# Side-chain requirements for a nanobody against a Salmonella fimbrial protein

The site on this *Salmonella enterica* fimbrial protein posed a problem of mixed chemistry. A strand bearing arginine, tyrosine and isoleucine ran into a loop of small, mostly nonpolar residues. A binder had to cover this shallow relief while accommodating a positive charge and exposed backbone groups.

Target sequence: FRSSNVQARFEGTLDGTDATILKNEADAQNIGVQILDKTGDSTPVTFNDLQAWSSAVALPTEEGVTTLSMPFTARYIATAVPVGSGNVDASATFYLQYN

Starting nanobody: QVQLVESGGGLVQAGGSLRLSCAASGYTDSIYLLGWFRQAPGKEREGVAAMRMEDDRGLYADSVKGRFTISRDKGKNTVYLQMDSLKPEDTATYYCAALDDILYNEEFGHWGQGTQVTVSS

Structure prediction before any mutation:
């Protein structure tokens, strides 16, 4: 039996004090962006925290299997009133840790 | 179909308080924001406050931050707007409104009949 996994942590510019919400750098008013960890229960990732690792994903152990999937989804979230139309532009950097 | 019913409006002196309620019924599972707009005579309708239903987070317009508080009974589709430190400028008809989908939907699609709030000086 061999146990090996990988996790991700994320960094980015926050909308405000909620560390799960990235700032929209474009013109839609009062909208931020979250990244949801789809390996688990779709919980929003916490940005800019060296201890906030995503769900661990096991590395494949079968002969000839060299890929794995770490699904994440970006979504909009309203942060204040009014919610404005327009473009949304947010970015994040991720870092992998193999265990 | 979603139905919204407001209550709690009235006449109050400046500096006073009122509490509005909005009960949502029908197909409420898809409501993303449930909150309040207001319209004063001769002015455009403006957003005041909304509850983000997935996590019970109150969202506010700048003009009411610190004075108004939106709240919700746990697991229920009734929201309350506690309005403190009222000013004559808060005089308006207050409408409960619901938004089902944040994507490509600029307008709240469900509206109540409105309740009058009048703040005397």
């Amino acid at each position: 039996f061999r146990s090996s996994n990988v996790q991700a942590r994320f960094e980015g510019t926050l909308d405000g004090t909620d560390a799960t919400i990235l700032k929209n750098e474009a013109d839609a008013q009062n909208i931020g962006v979250q990244i949801l960890d789809k390996t688990g229960d779709s919980t929003p990732v916490t940005f800019n925290d060296l201890q906030a690792w995503s769900s661990a994903v096991a590395l494949p152990t079968e002969e000839g299997v060299t890929t794995l999937s770490m699904p994440f989804t970006a979504r909009y979230i309203a942060t204040a009133v009014p919610v404005g139309s327009g473009n949304v532009d947010a970015s994040a950097t991720f870092y992998l840790q193999y265990n | 179909q979603v139905q919204l019913v407001e209550s709690g409006g009235g006449l109050v002196q400046a500096g006073g308080s009122l509490r509005l309620s909005c009960a949502a019924s029908g197909y409420t599972d898809s409501i993303y924001l449930l909150g309040w707009f207001r319209q004063a005579p001769g002015k455009e309708r403006e957003g005041v406050a909304a509850m983000r239903m997935e996590d019970d987070r109150g969202l506010y317009a700048d003009s009411v931050k610190g004075r108004f508080t939106i709240s919700r009974d746990k697991g229920k589709n009734t929201v309350y707007l506690q309005m403190d430190s009222l000013k004559p400028e808060d005089t308006a008809t207050y409408y409960c409104a619901a938004l089902d989908d944040i994507l490509y939907n600029e307008e709240f699609g469900h509206w109540g009949q409105g309740t009058q709030v009048t703040v005397s000086s």

Residues are numbered sequentially along each chain, without an antibody numbering scheme. All structures and binding effects described here are model predictions rather than experimental findings. The starting nanobody served as the first lead.

## 1. E54Y and L59Y

The combined E54Y and L59Y change was predicted to hurt binding severely. In CDR2 of the current lead, Glu54 formed a salt bridge with target Arg75, and Leu59 lay against target Ala78, Thr79 and Ala80. Tyrosines removed the charge from one position and enlarged the other. No reliable complex emerged, and the two effects could not be separated.

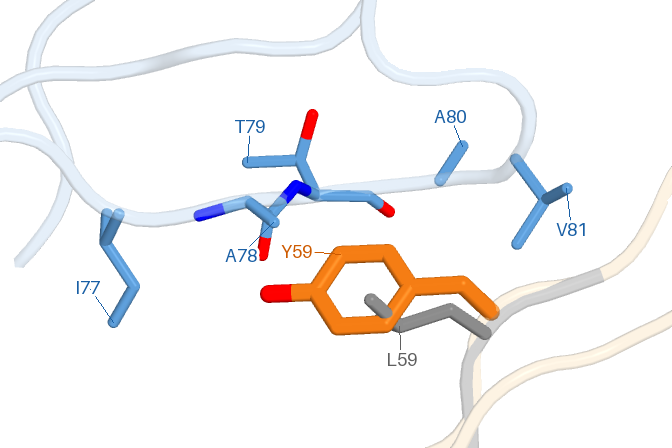
L59Y overlaid on the earlier pose near target Ile77 to Val81, with the old side chain gray, the new one orange and target residues blue. In every panel, a dashed line is a polar contact in that particular model; the description keeps to bonds found in a majority of the models.

## 2. Y32F, L59D and L103D

Carrying Y32F, L59D and L103D, the binder was predicted to be greatly impaired relative to the current lead. Tyr32 in CDR1 had rested on target Ala78 and hydrogen-bonded to its backbone, while Leu103 in CDR3 had contacted target Tyr76. Losing the Tyr32 hydroxyl or charging either leucine site could have been responsible, but the variant's placement was too uncertain to tell.

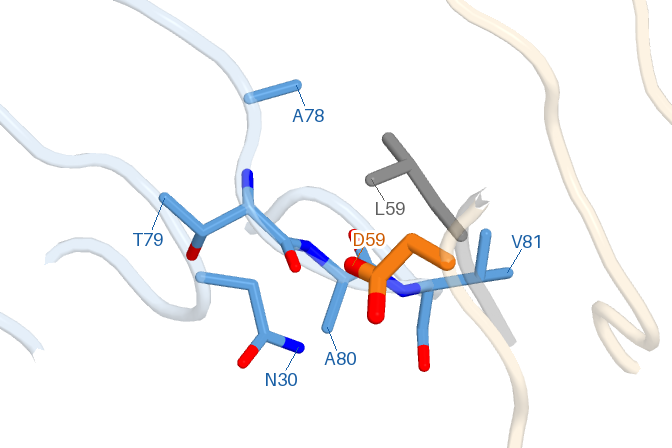
L59D overlaid on the earlier pose near target Asn30 and Ala78 to Val81.

## 3. D101S and L103D

In the variant with D101S and L103D, the computed interaction was strengthened, and it became the current lead. Position 101 made no lasting target contact as either residue. Asp103 only grazed target Tyr76, and binder Glu106 lost its packing on target Ser85. These contacts did not explain the gain, although they showed that leucine was dispensable at 103 in this pairing.

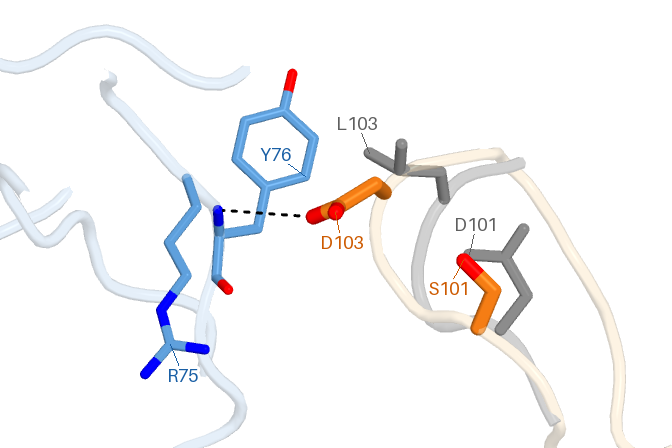
L103D and D101S with target Arg75 and Tyr76.

## 4. Y32R

Y32R likely made the nanobody a much looser binder than the current lead. Tyrosine's packing and hydrogen bond at target Ala78 gave way to a bond with the backbone of target Tyr76, and the arginine sat near target Arg75. Binder Glu54 still touched Arg75 but lost its salt bridge. Charge repulsion, together with the loss of the Ala78 contacts, plausibly outweighed the new interactions.

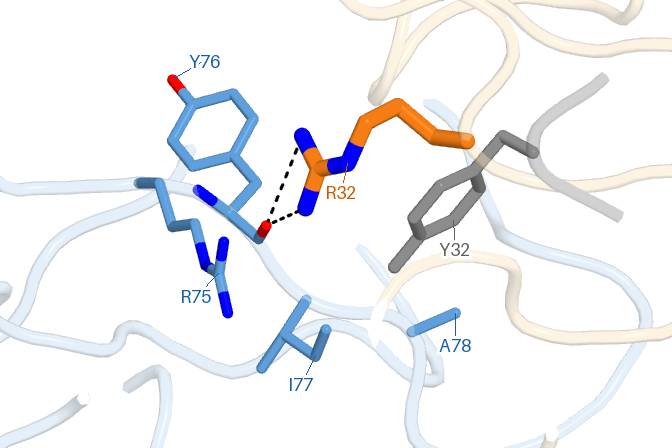
Y32R with target Arg75, Tyr76, Ile77 and Ala78.

## 5. N105P

The N105P change was predicted to help binding and was carried forward. Asn105 in CDR3 had merely brushed target Ser85, whereas proline settled against target Ile31, Val83, Gly84 and Ser85. Binder Leu33 also reached Val83, although binder Ile102 lost contact with target Ile77. The compact, nonpolar ring probably suited this surface and may also have restrained the CDR3 backbone.

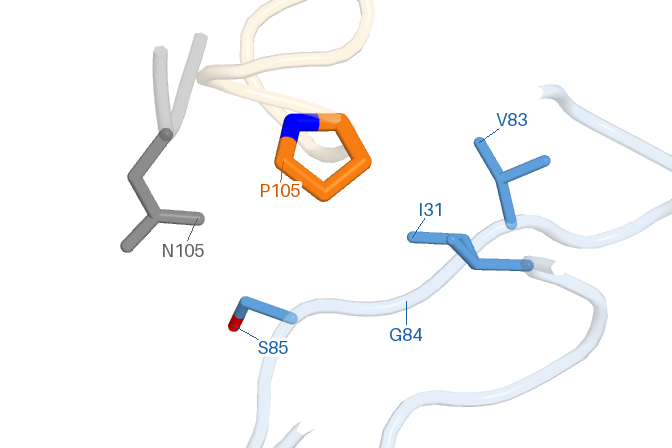
N105P with target Ile31, Val83, Gly84 and Ser85, the previous binder overlaid on the new pose.

## 6. L33F

With L33F, modelled binding fell far below that of the current lead. Leu33 in CDR1 had contacted both target Ala78 and Val83, and phenylalanine yielded no dependable pose. Because both side chains are hydrophobic, the result suggested that size and shape mattered here.

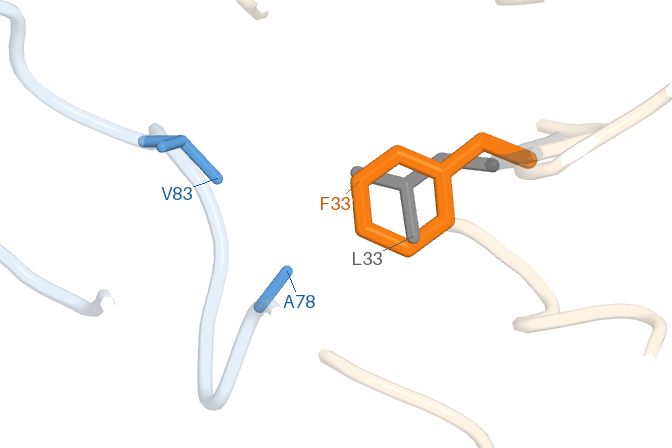
L33F with target Ala78 and Val83.

## 7. D103E and P105G

In the variant with D103E and P105G, the predicted interaction was weakened. Glu103 lost the marginal contact with target Tyr76, and Gly105 retained none of proline's packing. Binder Leu33 left target Val83, while binder Ile102 regained target Ile77. Removal of the ring was the likelier cause, though the pairing left this unproven.

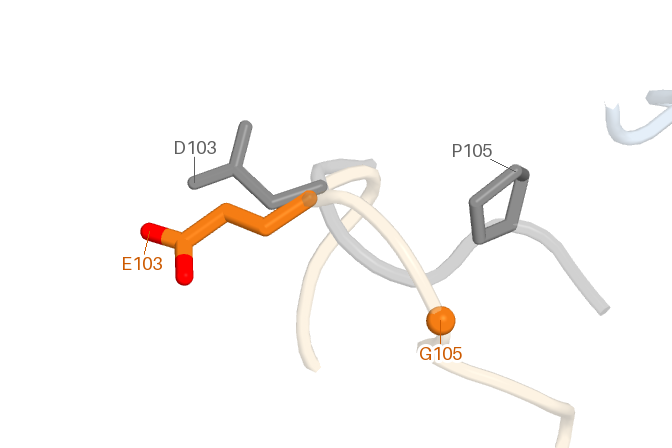
P105G and D103E, with the previous binder overlaid on the new pose and no target residue near enough to draw.

## 8. E54W and P105G

E54W with P105G likely made the binder far looser than the current lead. Tryptophan could not reproduce the salt bridge to target Arg75, glycine again removed the proline ring, and no credible complex was obtained. The loss exceeded that of the preceding glycine variant, tentatively implicating position 54.

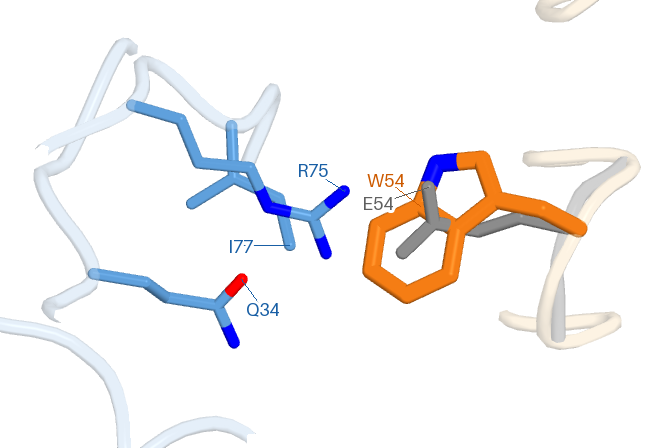
E54W overlaid on the earlier pose near target Gln34, Arg75 and Ile77.

## 9. P105K

The P105K change hurt predicted binding. Lysine made no persistent contact where proline had covered target Ile31 and Val83 to Ser85, and binder Leu33 again lost target Val83. This single mutation supported the inference that a flexible, charged chain was a poor substitute for the ring on an uncharged patch.

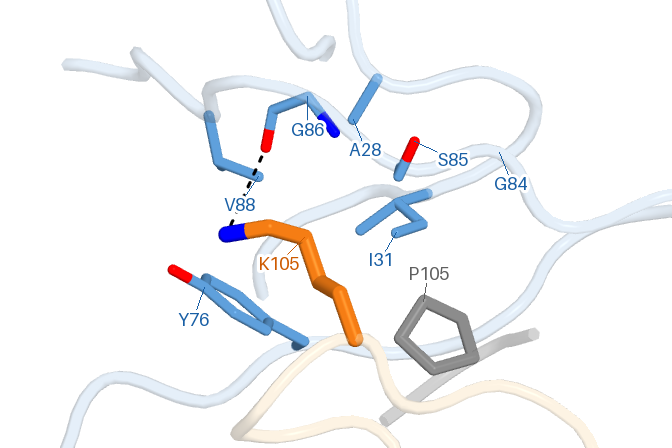
P105K with nearby target residues, including Ile31, Tyr76, Gly84 and Ser85.

## 10. I102R

Carrying I102R, the binder was predicted to be severely impaired. Ile102 in CDR3 had nestled among target Ile31, Tyr76, Ala78 and Val83. Arginine instead bonded to the Tyr76 backbone and lay against the like-charged Arg75, while binder Leu33 and Pro105 lost parts of their packing. As at position 32, a new hydrogen bond apparently could not offset repulsion and lost nonpolar contact.

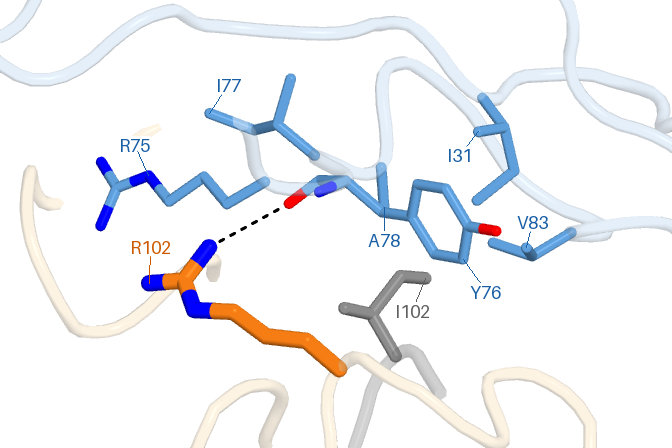
I102R with target Ile31, Arg75 to Ala78, and Val83.

## 11. R52V and E106D

In the variant with R52V and E106D, the modelled interaction was greatly weakened. Arg52 in CDR2 had lain along target Ile77 and hydrogen-bonded to the target Ala78 backbone; valine did neither. Binder Arg57 took over both contacts, but binder Leu33 and Ile102 lost packing. In CDR3, Asp106 exchanged glutamate's contact with target Gly84 for a hydrogen bond to target Ser85. The disruption pointed towards R52V, which was not tested alone.

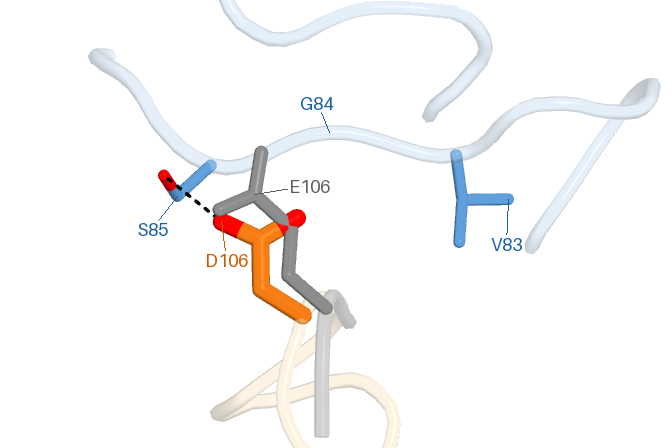
E106D with target Val83, Gly84 and Ser85.

## 12. Y32L, L33N and P105V

Y32L, L33N and P105V together likely made the binder much looser than the current lead. They removed the hydroxyl that could bond to target Ala78, put a polar amide beside target Val83 and replaced the proline ring. Without a trustworthy pose, no single cause could be assigned.

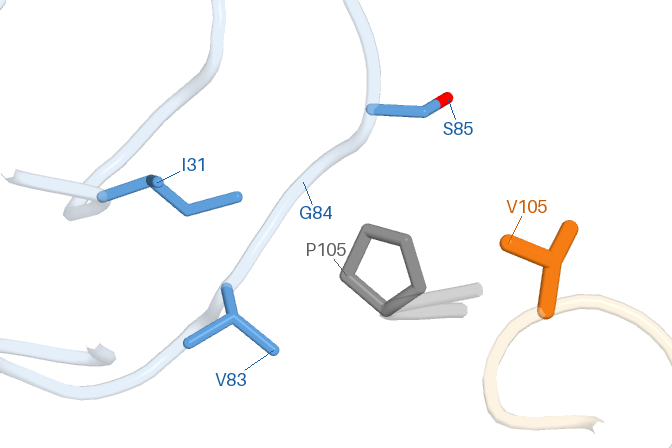
P105V overlaid on the earlier pose near target Ile31, Val83, Gly84 and Ser85.

## 13. L33V, L59I and P105Y

The change comprising L33V, L59I and P105Y was predicted to hurt binding heavily, and its binding mode was unresolved. Both leucines had contacted target Ala78. Their β-branched replacements remained hydrophobic but differed in shape, while tyrosine added bulk where proline had met the target loop. Any of the three might have spoiled the fit.

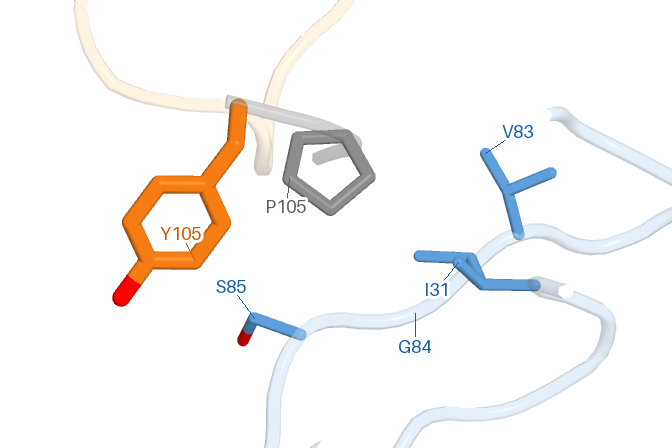
P105Y overlaid on the earlier pose near target Ile31, Val83, Gly84 and Ser85.

## 14. L59H

With L59H, the binder was markedly impaired in computed binding and could not be placed reliably. A flat, polar imidazole presumably matched target Ala78 to Ala80 less well than leucine did. This agreed with the earlier losses involving tyrosine, aspartate and isoleucine, though only histidine was tested alone.

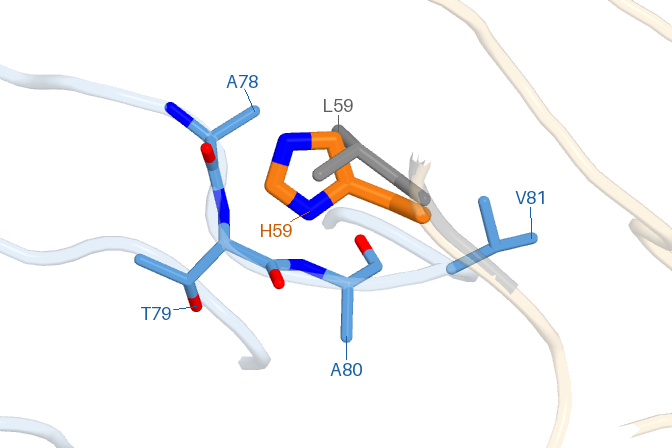
L59H overlaid on the earlier pose near target Ala78, Thr79, Ala80 and Val81.

## 15. L33M, I102V and E106S

In the variant with L33M, I102V and E106S, the predicted interaction was sharply weakened, with no well-defined pose. Leu33 and Ile102 had both packed on target Ala78 and Val83, and Glu106 on target Gly84. A more flexible methionine and a shorter valine may have loosened the shared hydrophobic contact, although serine could also have contributed.

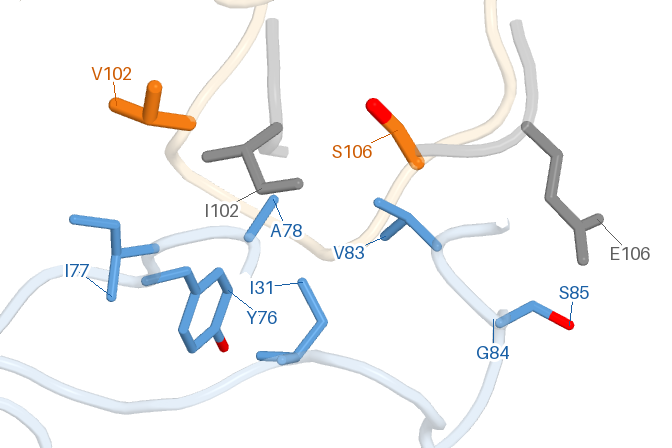
I102V and E106S with target Ile31, Tyr76 to Ala78, and Val83 to Ser85.

## 16. L33V, R52Y and L59Y

L33V, R52Y and L59Y likely made the binder far looser than the current lead. All three original residues had converged on target Ala78, the leucines by packing and the arginine by hydrogen bonding. Shortening one and making two aromatic probably disturbed that arrangement, but no dependable structure showed how.

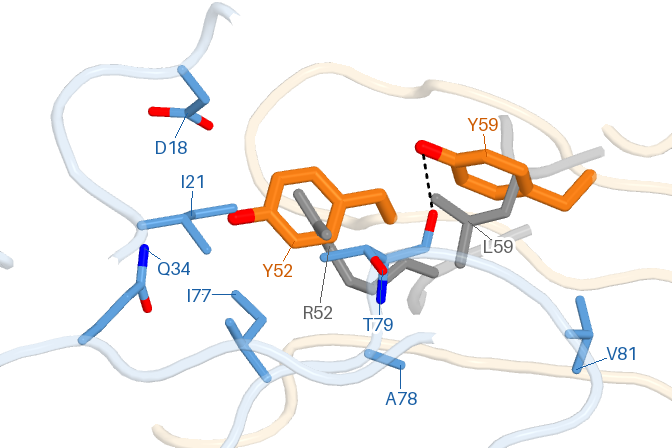
L59Y and R52Y with nearby target residues, including Ile21, Ile77 to Thr79, and Val81.

## 17. A50Y, D100F and E106D

The combined A50Y, D100F and E106D change was predicted to help binding, and all three mutations were retained. Ala50 in CDR2 had scarcely reached target Val81, whereas tyrosine spread across target Val81, Pro82 and Val83. Asp106 hydrogen-bonded to target Ser85, position 100 remained without steady contact, and binder Tyr60 lost a backbone hydrogen bond to Val81. Aromatic coverage of the nonpolar loop was an attractive explanation, but no variant isolated it.

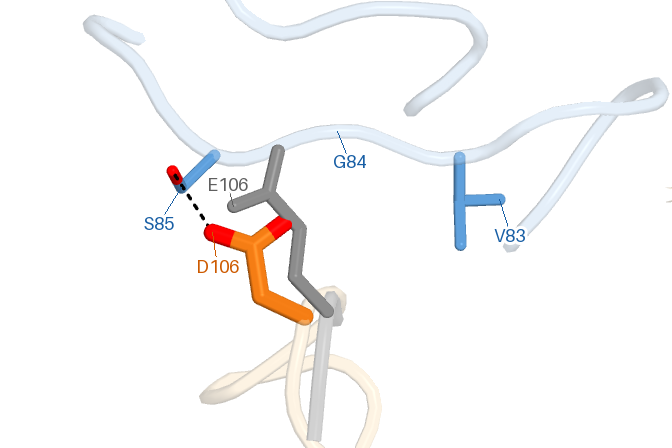
E106D with target Val83, Gly84 and Ser85.

## What the target required

This last variant was the best overall, carrying A50Y, D100F, D101S, L103D, N105P and E106D. Its interface was modelled with confidence, and its predicted binding far exceeded that of the starting nanobody.

Final sequence: QVQLVESGGGLVQAGGSLRLSCAASGYTDSIYLLGWFRQAPGKEREGVAYMRMEDDRGLYADSVKGRFTISRDKGKNTVYLQMDSLKPEDTATYYCAALFSIDYPDEFGHWGQGTQVTVSS

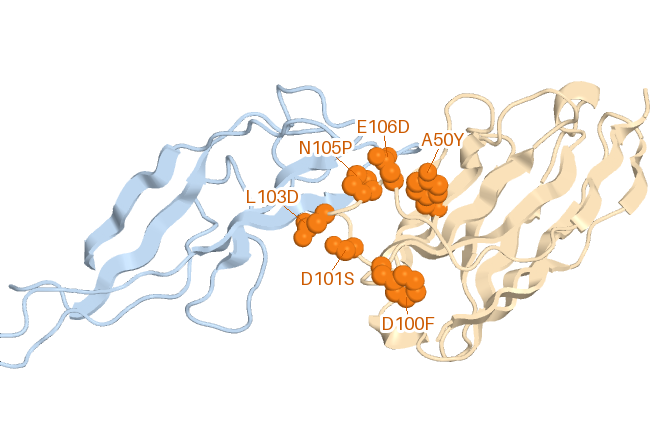
The final complex, with the target pale blue, the binder pale orange and side chains differing from the start as orange spheres.

Along the target strand, the predictions favored binder Tyr32 and Arg52 as hydrogen-bond donors to the Ala78 backbone, surrounded by the aliphatic Leu33, Leu59 and Ile102, with acidic Glu54 facing target Arg75. On the target loop, they favored a compact proline at binder position 105. Less directly, they supported an aromatic ring at 50 over target Val81 to Val83 and a short hydrogen-bonding residue at 106 beside target Ser85.

The predictions argued against adding positive charge near target Arg75, exchanging Pro105 for a flexible residue, or reshaping the side chains around target Ala78, where even a hydrophobic replacement could be costly.